The binder covered a largely nonpolar surface of 3-oxoadipate enol-lactonase 2 from Desulfosporosinus acididurans, made up of an exposed β-strand and the helices beside it. All structures and binding outcomes described here were computed, not measured.

Target sequence: MPTVKVEDITMYYEFHGEKNANSLVIIPGLGTDLTVYKEIINQLSEEFKVLAFDNRGSGRTDKPDIIYTIEMMANDTAKLIRAVGVNRGNILGISLGGRIALGSLL

Starting design, a 77-residue minibinder: MKDPEIKESVGDLDLDDVDPSFVIIDKGIEKKLKEHKYKIRPISKKELKIILRTALKWAKKRGLSLEEAGFVIFRID

Here is the predicted structure of the unmutated complex.
């Protein structure tokens, strides 16, 4: 089960479409897990090497009993991307994931 | 009440009218991104079409307006 330690948590992630050269990171909304995004992941993996993951507090990622902030999740995301070797590519943020994506770069 | 979806209904969106500078945020944010050592790049029109069409179909199937879906699309280097 692909996981990586990021900050105080262990994050669950998946790669799809690993044959493709161009990476795409899908950043999910809060309160959802990868099953919500299965269809969009599968379709985009035809053209991209898709990295998908569960935010802290969701799915198969750790759920510490603390207050979650956008800045915290943005840091999680930036470190995850580096840790799994995706240092360039495209970003698709969805709902809260869009705000996390912008925070990851700031 | 839901957002007025008529203006941005899925499937009817002209991707040539989508502002590719959307992923190049306003001038103030661009300055901040340079300070944080990231290069935010415009996504290519080809890749934007693939990603946005797929995302819009997904949002429509789930009954989401564009505002509810909240897509943010850009490239990092």
């Amino acid at each position: 089960m692909p996981t990586v330690k990021v900050e105080d948590i262990t994050m669950y992630y998946e790669f799809h479409g690993e044959k493709n050269a161009n990476s795409l990171v899908i950043i999910p909304g809060l309160g959802t897990d990868l099953t919500v995004y299965k269809e969009i992941i599968n379709q985009l993996s035809e053209e991209f090497k898709v990295l998908a993951f569960d935010n802290r507090g969701s799915g198969r990622t750790d759920k510490p009993d603390i207050i979650y902030t956008i800045e915290m999740m943005a840091n999680d995301t930036a470190k995850l991307i580096r840790a799994v070797g995706v240092n360039r590519g495209n970003i698709l943020g969805i709902s809260l994931g869009g705000r996390i994506a912008l925070g990851s770069l700031l | 009440m839901k957002d007025p979806e008529i203006k941005e209904s899925v499937g009817d969106l002209d991707l040539d009218d989508v502002d590719p500078s959307f992923v190049i945020i306003d001038k103030g944010i661009e300055k901040k991104l340079k300070e944080h050592k990231y290069k935010i790049r415009p996504i290519s029109k080809k890749e934007l079409k693939i990603i946005l069409r797929t995302a819009l179909k997904w949002a429509k199937k789930r009954g989401l307006s564009l505002e509810e879906a909240g897509f943010v699309i850009f490239r990092i280097d």

At the outset, the binder's second strand paired with target Gly89 to Ser95, and its second helix lay across target Tyr37 to Phe48. Mutated residues below are always the binder's, and each design was compared with the working design, the best obtained up to that point.

Design 1 combined Lys61 to Arg, Arg62 to His and Ile76 to Arg. Lys61 had formed a salt bridge with target Glu39, Arg62 had grazed target Val36, and Ile76 had packed against target Arg88 and Ile91. The mutant was classified as affinity-neutral by prediction and set aside. Arg61 preserved the salt bridge, and Arg76 lost the packing but kept a backbone hydrogen bond to target Gly89, suggesting some tolerance at this end of the strand.

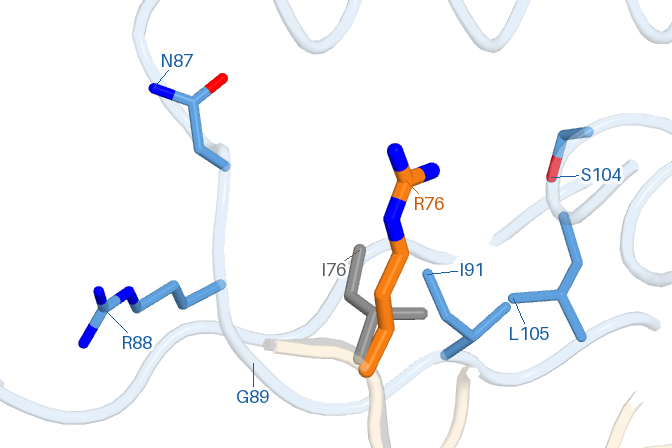
Ile76 to Arg near target Arg88, Gly89 and Ile91, with the old side chain gray, the new one orange and target residues blue. In every panel, a dashed line is a polar contact in that particular model; some don't hold up in repeat predictions, and the text doesn't count them.

Design 2 introduced Ile29 to Val, Phe71 to His and Arg75 to Ile. Phe71 had rested on target Leu92 and Ile94, whereas the other two had made little or no contact. The variant was predicted to bind far less strongly. No reliable pose emerged. A polar imidazole probably suited the aliphatic patch poorly, although its effect was not isolated.

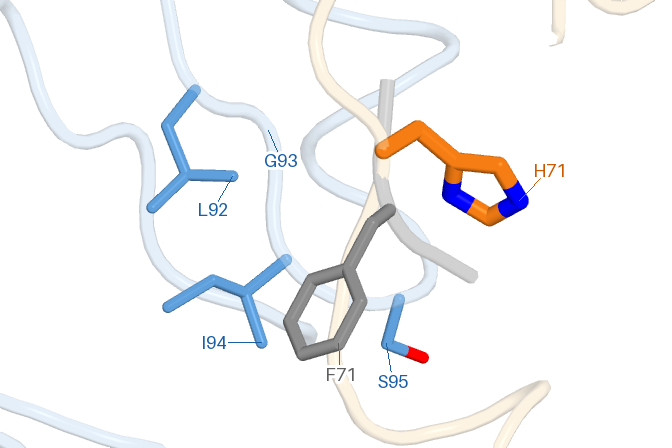
Phe71 to His beside target Leu92 and Ile94.

Design 3 carried Lys32 to Leu, Tyr38 to Leu and Ile76 to Glu. Lys32 had lacked a steady partner, Tyr38 had packed on target Leu105, and Ile76 on target Arg88 and Ile91. Modelled with the target, this variant appeared a weaker binder. Leu32 remained free, Leu38 moved to target Leu106, and Glu76 retained target Ile91 but not Arg88. Losing the aromatic ring or placing a carboxylate against nonpolar surface may have been responsible.

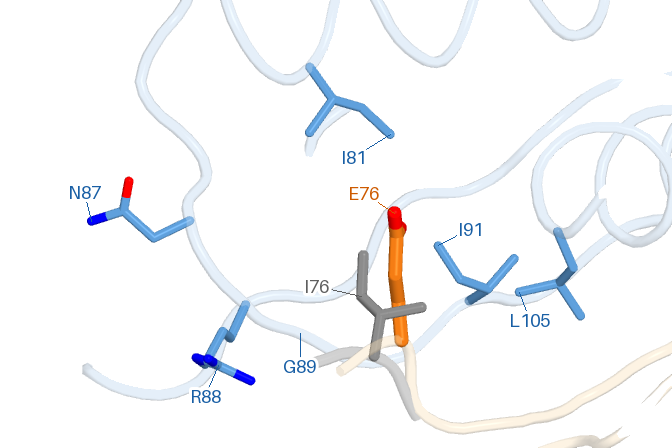
Ile76 to Glu near target Arg88 and Ile91.

Design 4 comprised Ile25 to Glu, Lys37 to Gly and Val72 to Leu. Loop residue Ile25 had touched target Leu102, Lys37 had made no steady contact, and strand residue Val72 had packed on target Gly98 and Leu102. Carrying these mutations, the binder formed a stronger predicted interaction and became the working design. The pose shifted: Glu25 was left without a partner, Gly37 brushed target Arg82, and Leu72 packed on target Gly93. In the first helix, Ile29 gained target Thr77 and Lys32 a salt bridge with target Glu71. The benefit plausibly came from this reseating against a target helix.

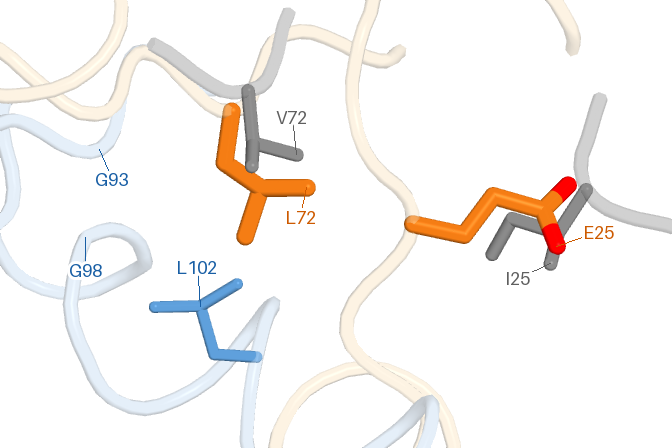
Val72 to Leu and Ile25 to Glu, with target Gly93, Gly98 and Leu102.

Design 5 combined Tyr38 to Leu, Leu72 to Arg and Ile73 to Phe. Tyr38 had by then settled on target Ile81, Arg82 and Asn87, hydrogen bonding to the backbone of target Val86; Leu72 and Ile73 had packed on target Gly93 and Leu92, respectively. The predicted classification was affinity-reducing. Phe73 kept its partner, but Leu38 retained only target Arg82, and Arg72 approached target Arg99. Reduced packing and repulsion between like charges were both plausible causes.

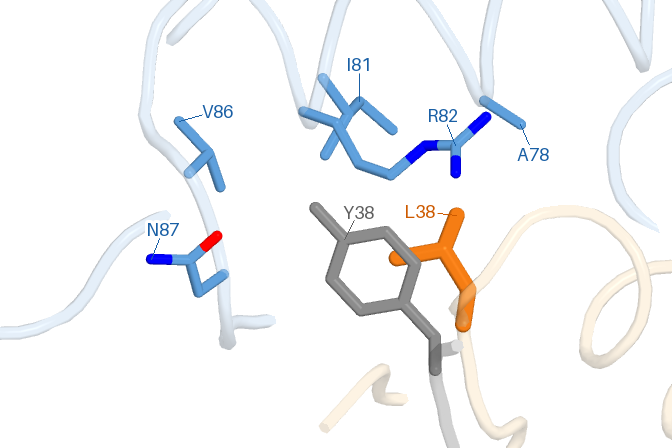
Tyr38 to Leu beside target Ile81, Arg82, Val86 and Asn87.

Design 6 introduced Glu67 to Met, Leu72 to Phe and Ile76 to Met. Glu67 had no steady partner, Leu72 lay on target Gly93, and Ile76 on target Arg88 and Ile91. The variant was expected to bind about as strongly and was not retained. Phe72 additionally reached target Ile27, while Met76 exchanged target Arg88 for Ile81. Both strand positions apparently accepted other hydrophobic side chains.

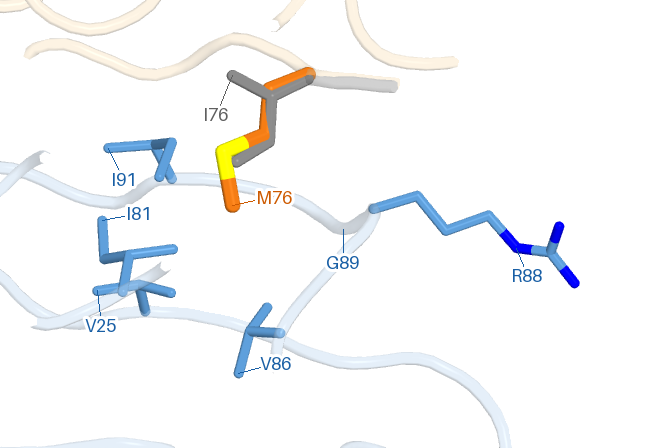
Ile76 to Met among target Ile81, Arg88 and Ile91.

Design 7 carried Ile29 to Ser, Lys32 to Arg and Tyr38 to Phe. Ile29 had packed on target Ala74 and Thr77, Lys32 had paired with target Glu71, and Tyr38 had hydrogen bonded to target Val86. The modelled complex suggested a weaker binder. Arg32 kept the salt bridge, and Phe38 kept the ring packing without the hydrogen bond. Ser29 turned to target Ala101 and Leu102, so the loss of a hydrophobic anchor on the target helix was a likely contributor.

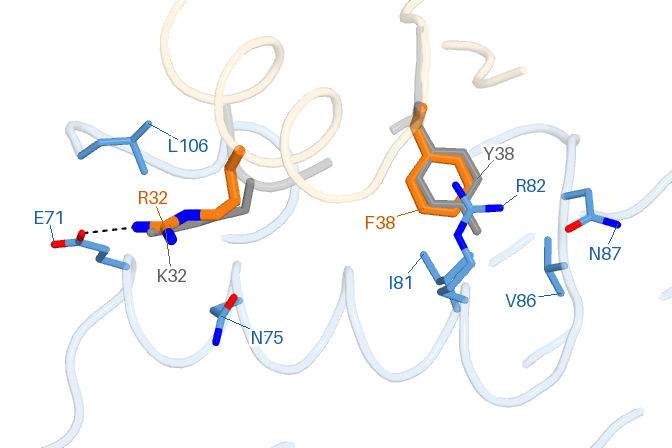
Tyr38 to Phe and Lys32 to Arg, with target Glu71, Asn75, Ile81, Arg82 and Val86.

Design 8 comprised Ile43 to Leu, Trp58 to Met and Glu68 to His. Ile43 had contacted target Asn90, Trp58 in the second helix had covered target Tyr37, Ile40 and Ile94, and Glu68 had grazed target Ser95. With these mutations, the computed interaction was far weaker. Each new residue kept the same partners, but the pose shifted and hydrogen bonds to target Asn90 and Ser95 disappeared. A flexible methionine may have braced the interface less well than the broad, rigid indole.

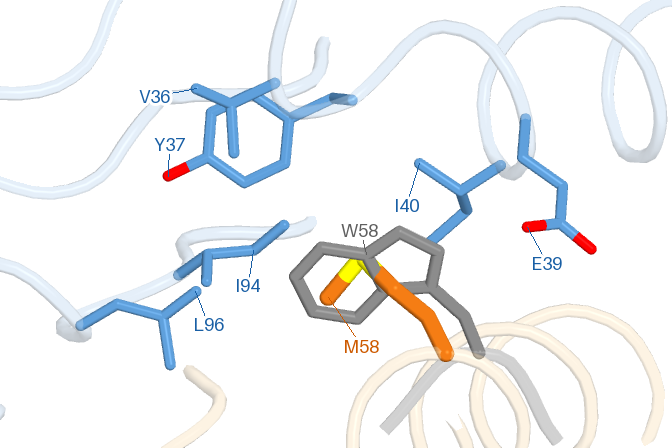
Trp58 to Met against target Tyr37, Ile40 and Ile94.

Design 9 combined Asp26 to Leu, Leu33 to Met and Tyr38 to Val. Asp26 had no steady contact, Leu33 had packed on target Ala78, and Tyr38 on target Ile81, Arg82 and Asn87. The mutant was predicted to be strongly affinity-reducing. In an altered pose, Met33 and Val38 moved toward target Leu105, while binder Ile29 and His36 lost target Thr77 and Ala78, respectively. Valine was perhaps too short to hold the first helix in place.

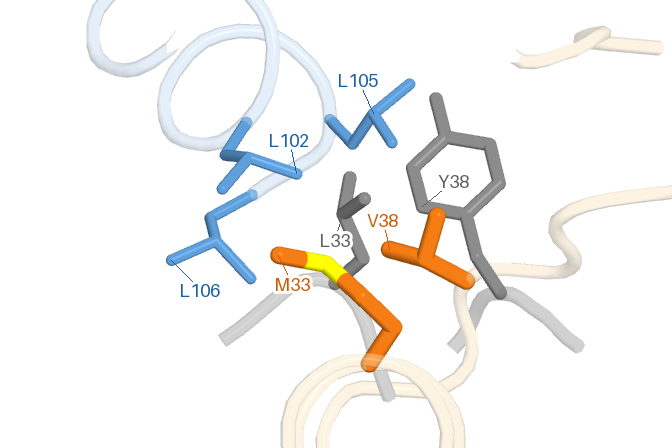
Tyr38 to Val and Leu33 to Met near target Leu102, Leu105 and Leu106, with the old binder laid onto the new pose.

Design 10 introduced Lys32 to Met, Ile51 to His and Thr54 to Arg. Lys32 had paired with target Glu71, Ile51 had nestled among target Leu24, Phe48, Asn90 and Leu92, and Thr54 had met target Gln43 and Leu44. This variant was expected to bind much less strongly. It could not be placed with confidence, possibly because it both removed a salt bridge and crowded polar groups into a mostly hydrophobic region.

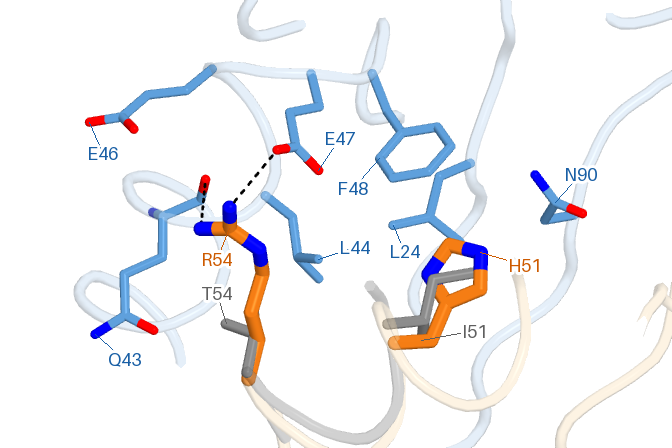
Ile51 to His and Thr54 to Arg, with target Leu24, Gln43, Leu44 and Phe48.

Design 11 carried Gly28 to Ala, Glu30 to Val and Gly70 to Thr. Gly28 had lightly touched target Ala74, Glu30 had no steady partner, and Gly70 had skimmed target Gly93 to Gly97. In the model it appeared a stronger binder, and it became the working design. Ala28 and Val30 made little or no contact. Thr70 replaced binder Ala69 as the backbone partner of target Ser95, binder Glu68 gained a backbone bond to target Gly97, and Trp58 reached target Leu96. Threonine favors strands and alanine favors helices, so replacing the flexible glycines may have steadied both elements.

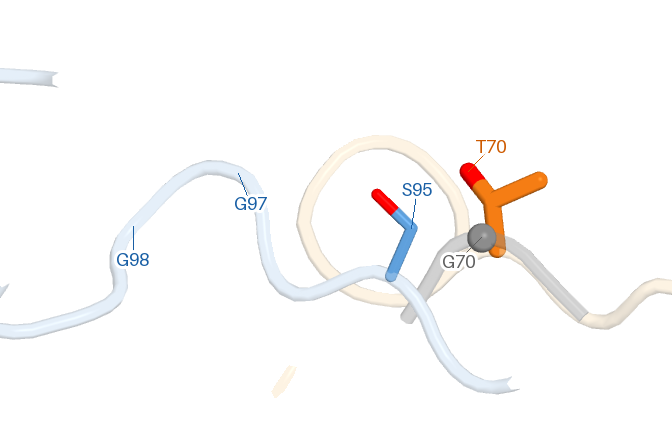
Gly70 to Thr beside target Ser95, Gly97 and Gly98.

Design 12 comprised His36 to Asn, Tyr38 to Phe and Asp77 to Glu. His36 had packed on target Ala78 and Lys79, Tyr38 had bonded to target Val86, and Asp77 had grazed target Asn87 and Arg88. The resulting predicted interaction roughly matched that of the working design, which was kept. Asn36 lost target Lys79, and Phe38 lost the hydrogen bond while preserving its packing, implying that the ring mattered more than the hydroxyl.

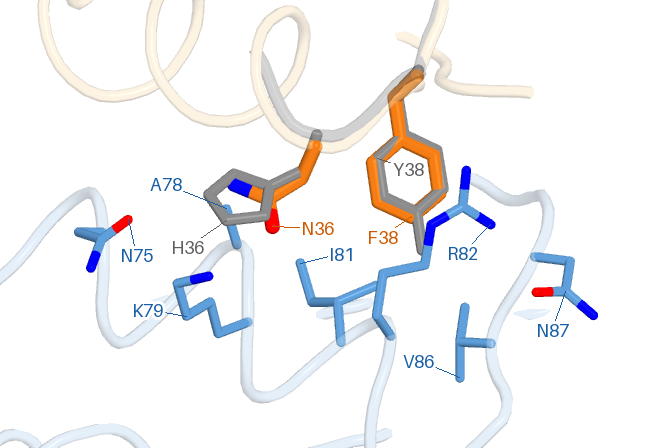
Tyr38 to Phe and His36 to Asn, with target Ala78, Lys79, Ile81, Arg82 and Val86.

Design 13 combined His36 to Trp, Thr70 to Met and Asp77 to Gln. His36 had lain on target Ala78 and Lys79, Thr70 had paired with the backbone of target Ser95, and Asp77 had been peripheral. The computed classification was affinity-reducing. Trp36 added contacts with target Asn75 and Arg82, but binder Tyr38 lost its packing on the latter, and the bond to target Ser95 reverted to binder Ala69. Competition between the rings or altered strand pairing may have outweighed the gains.

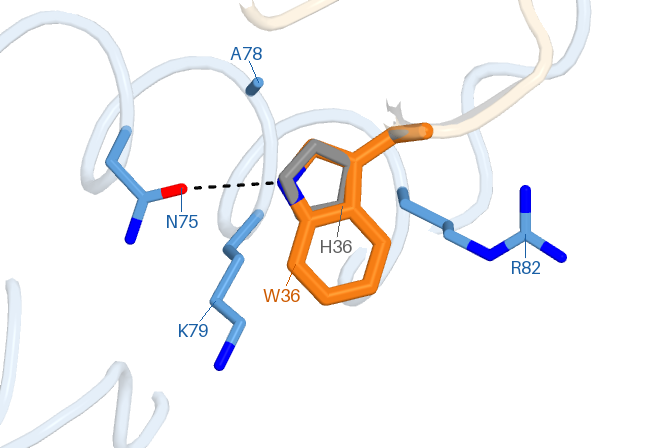
His36 to Trp beside target Asn75, Ala78, Lys79 and Arg82.

Design 14 introduced His36 to Asn, Ser65 to Thr and Asp77 to Glu. Only His36, on target Ala78 and Lys79, had made appreciable contact. The variant was predicted to bind about as strongly and was set aside. Asn36 again kept target Ala78 and a backbone hydrogen bond to target Arg82, suggesting that a compact side chain sufficed.

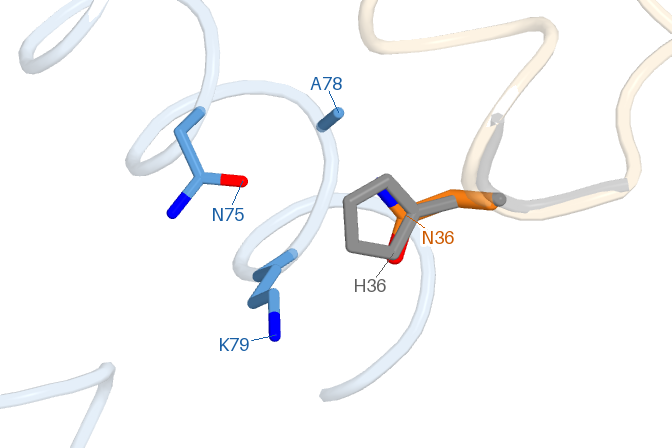
His36 to Asn near target Asn75, Ala78 and Lys79.

Design 15 carried Tyr38 to Gln, Ile51 to Val and Phe74 to Asp. Tyr38 had packed around target Ile81, Ile51 in the pocket by target Phe48, and Phe74 on target Ile91. Modelling indicated a far weaker binder, with no dependable pose. Losing two aromatic rings, adding a charge against target Ile91 and shortening the pocket residue could each have contributed.

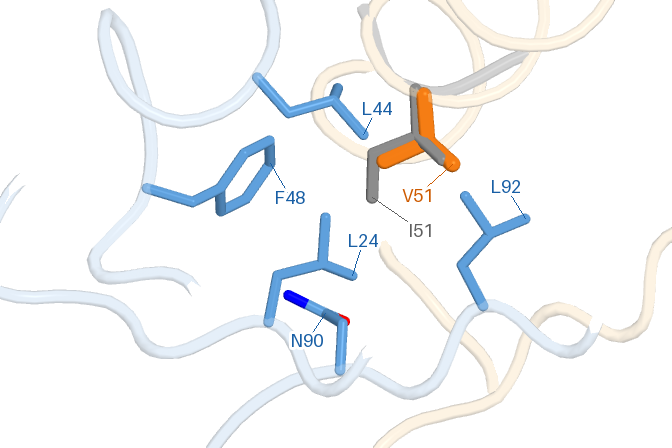
Ile51 to Val among target Leu24, Phe48, Asn90 and Leu92.

Design 16 comprised Glu47 to Ser, Ile50 to Leu and Trp58 to Tyr. Binder Glu47 had hydrogen bonded to target Asn90, Ile50 had packed on target Glu47 and Phe48, and Trp58 had spanned target Val36, Tyr37, Ile40, Ile94 and Leu96. So mutated, the binder formed a weaker predicted interaction. Leu50 kept its partners, but Ser47 lost the hydrogen bond and Tyr58 retained only target Tyr37 and Ile40. The smaller ring seemed unable to bridge the target's helix and strand.

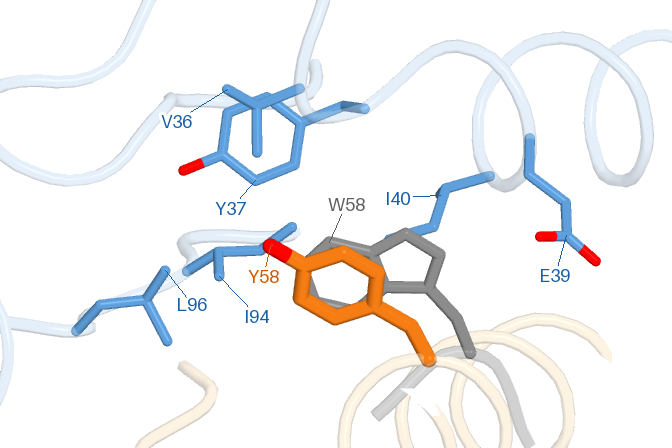
Trp58 to Tyr with target Val36, Tyr37, Ile40, Ile94 and Leu96.

Design 11 was therefore the best overall, predicted to bind far more strongly than the starting design, with a confidently modelled interface. It carried Ile25 to Glu, Gly28 to Ala, Glu30 to Val, Lys37 to Gly, Gly70 to Thr and Val72 to Leu.

Final sequence: MKDPEIKESVGDLDLDDVDPSFVIEDKAIVKKLKEHGYKIRPISKKELKIILRTALKWAKKRGLSLEEATFLIFRID

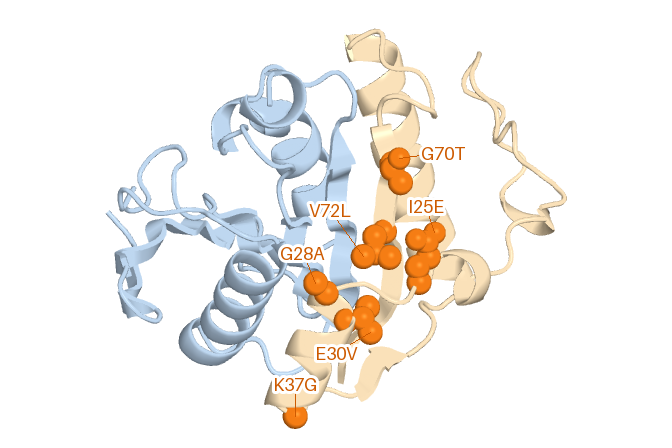
The final complex, with the target pale blue, the binder pale orange and side chains differing from the start shown as orange spheres.

Because mutations were always made together, preferences at single positions remained inferences. The predictions favored a binder strand paired with target Gly89 to Gly97, with Thr70 followed by hydrophobic residues at 71 to 74, while position 76 was more permissive. In the second helix, they favored Ile51 in the pocket by target Phe48, Trp58 bridging target Tyr37 and Ile94, a hydrogen-bonding Glu47 and a positive residue at 61 facing target Glu39. Against target Glu71 to Arg82, they favored hydrophobic residues at 29 and 33, a positive charge at 32, His or Asn at 36 and Tyr or Phe at 38. Predicted binding declined in designs that put polar or charged groups at 51, 71 or 74, placed Arg72 near target Arg99, removed the ring at 38, enlarged residue 36 or shrank Trp58.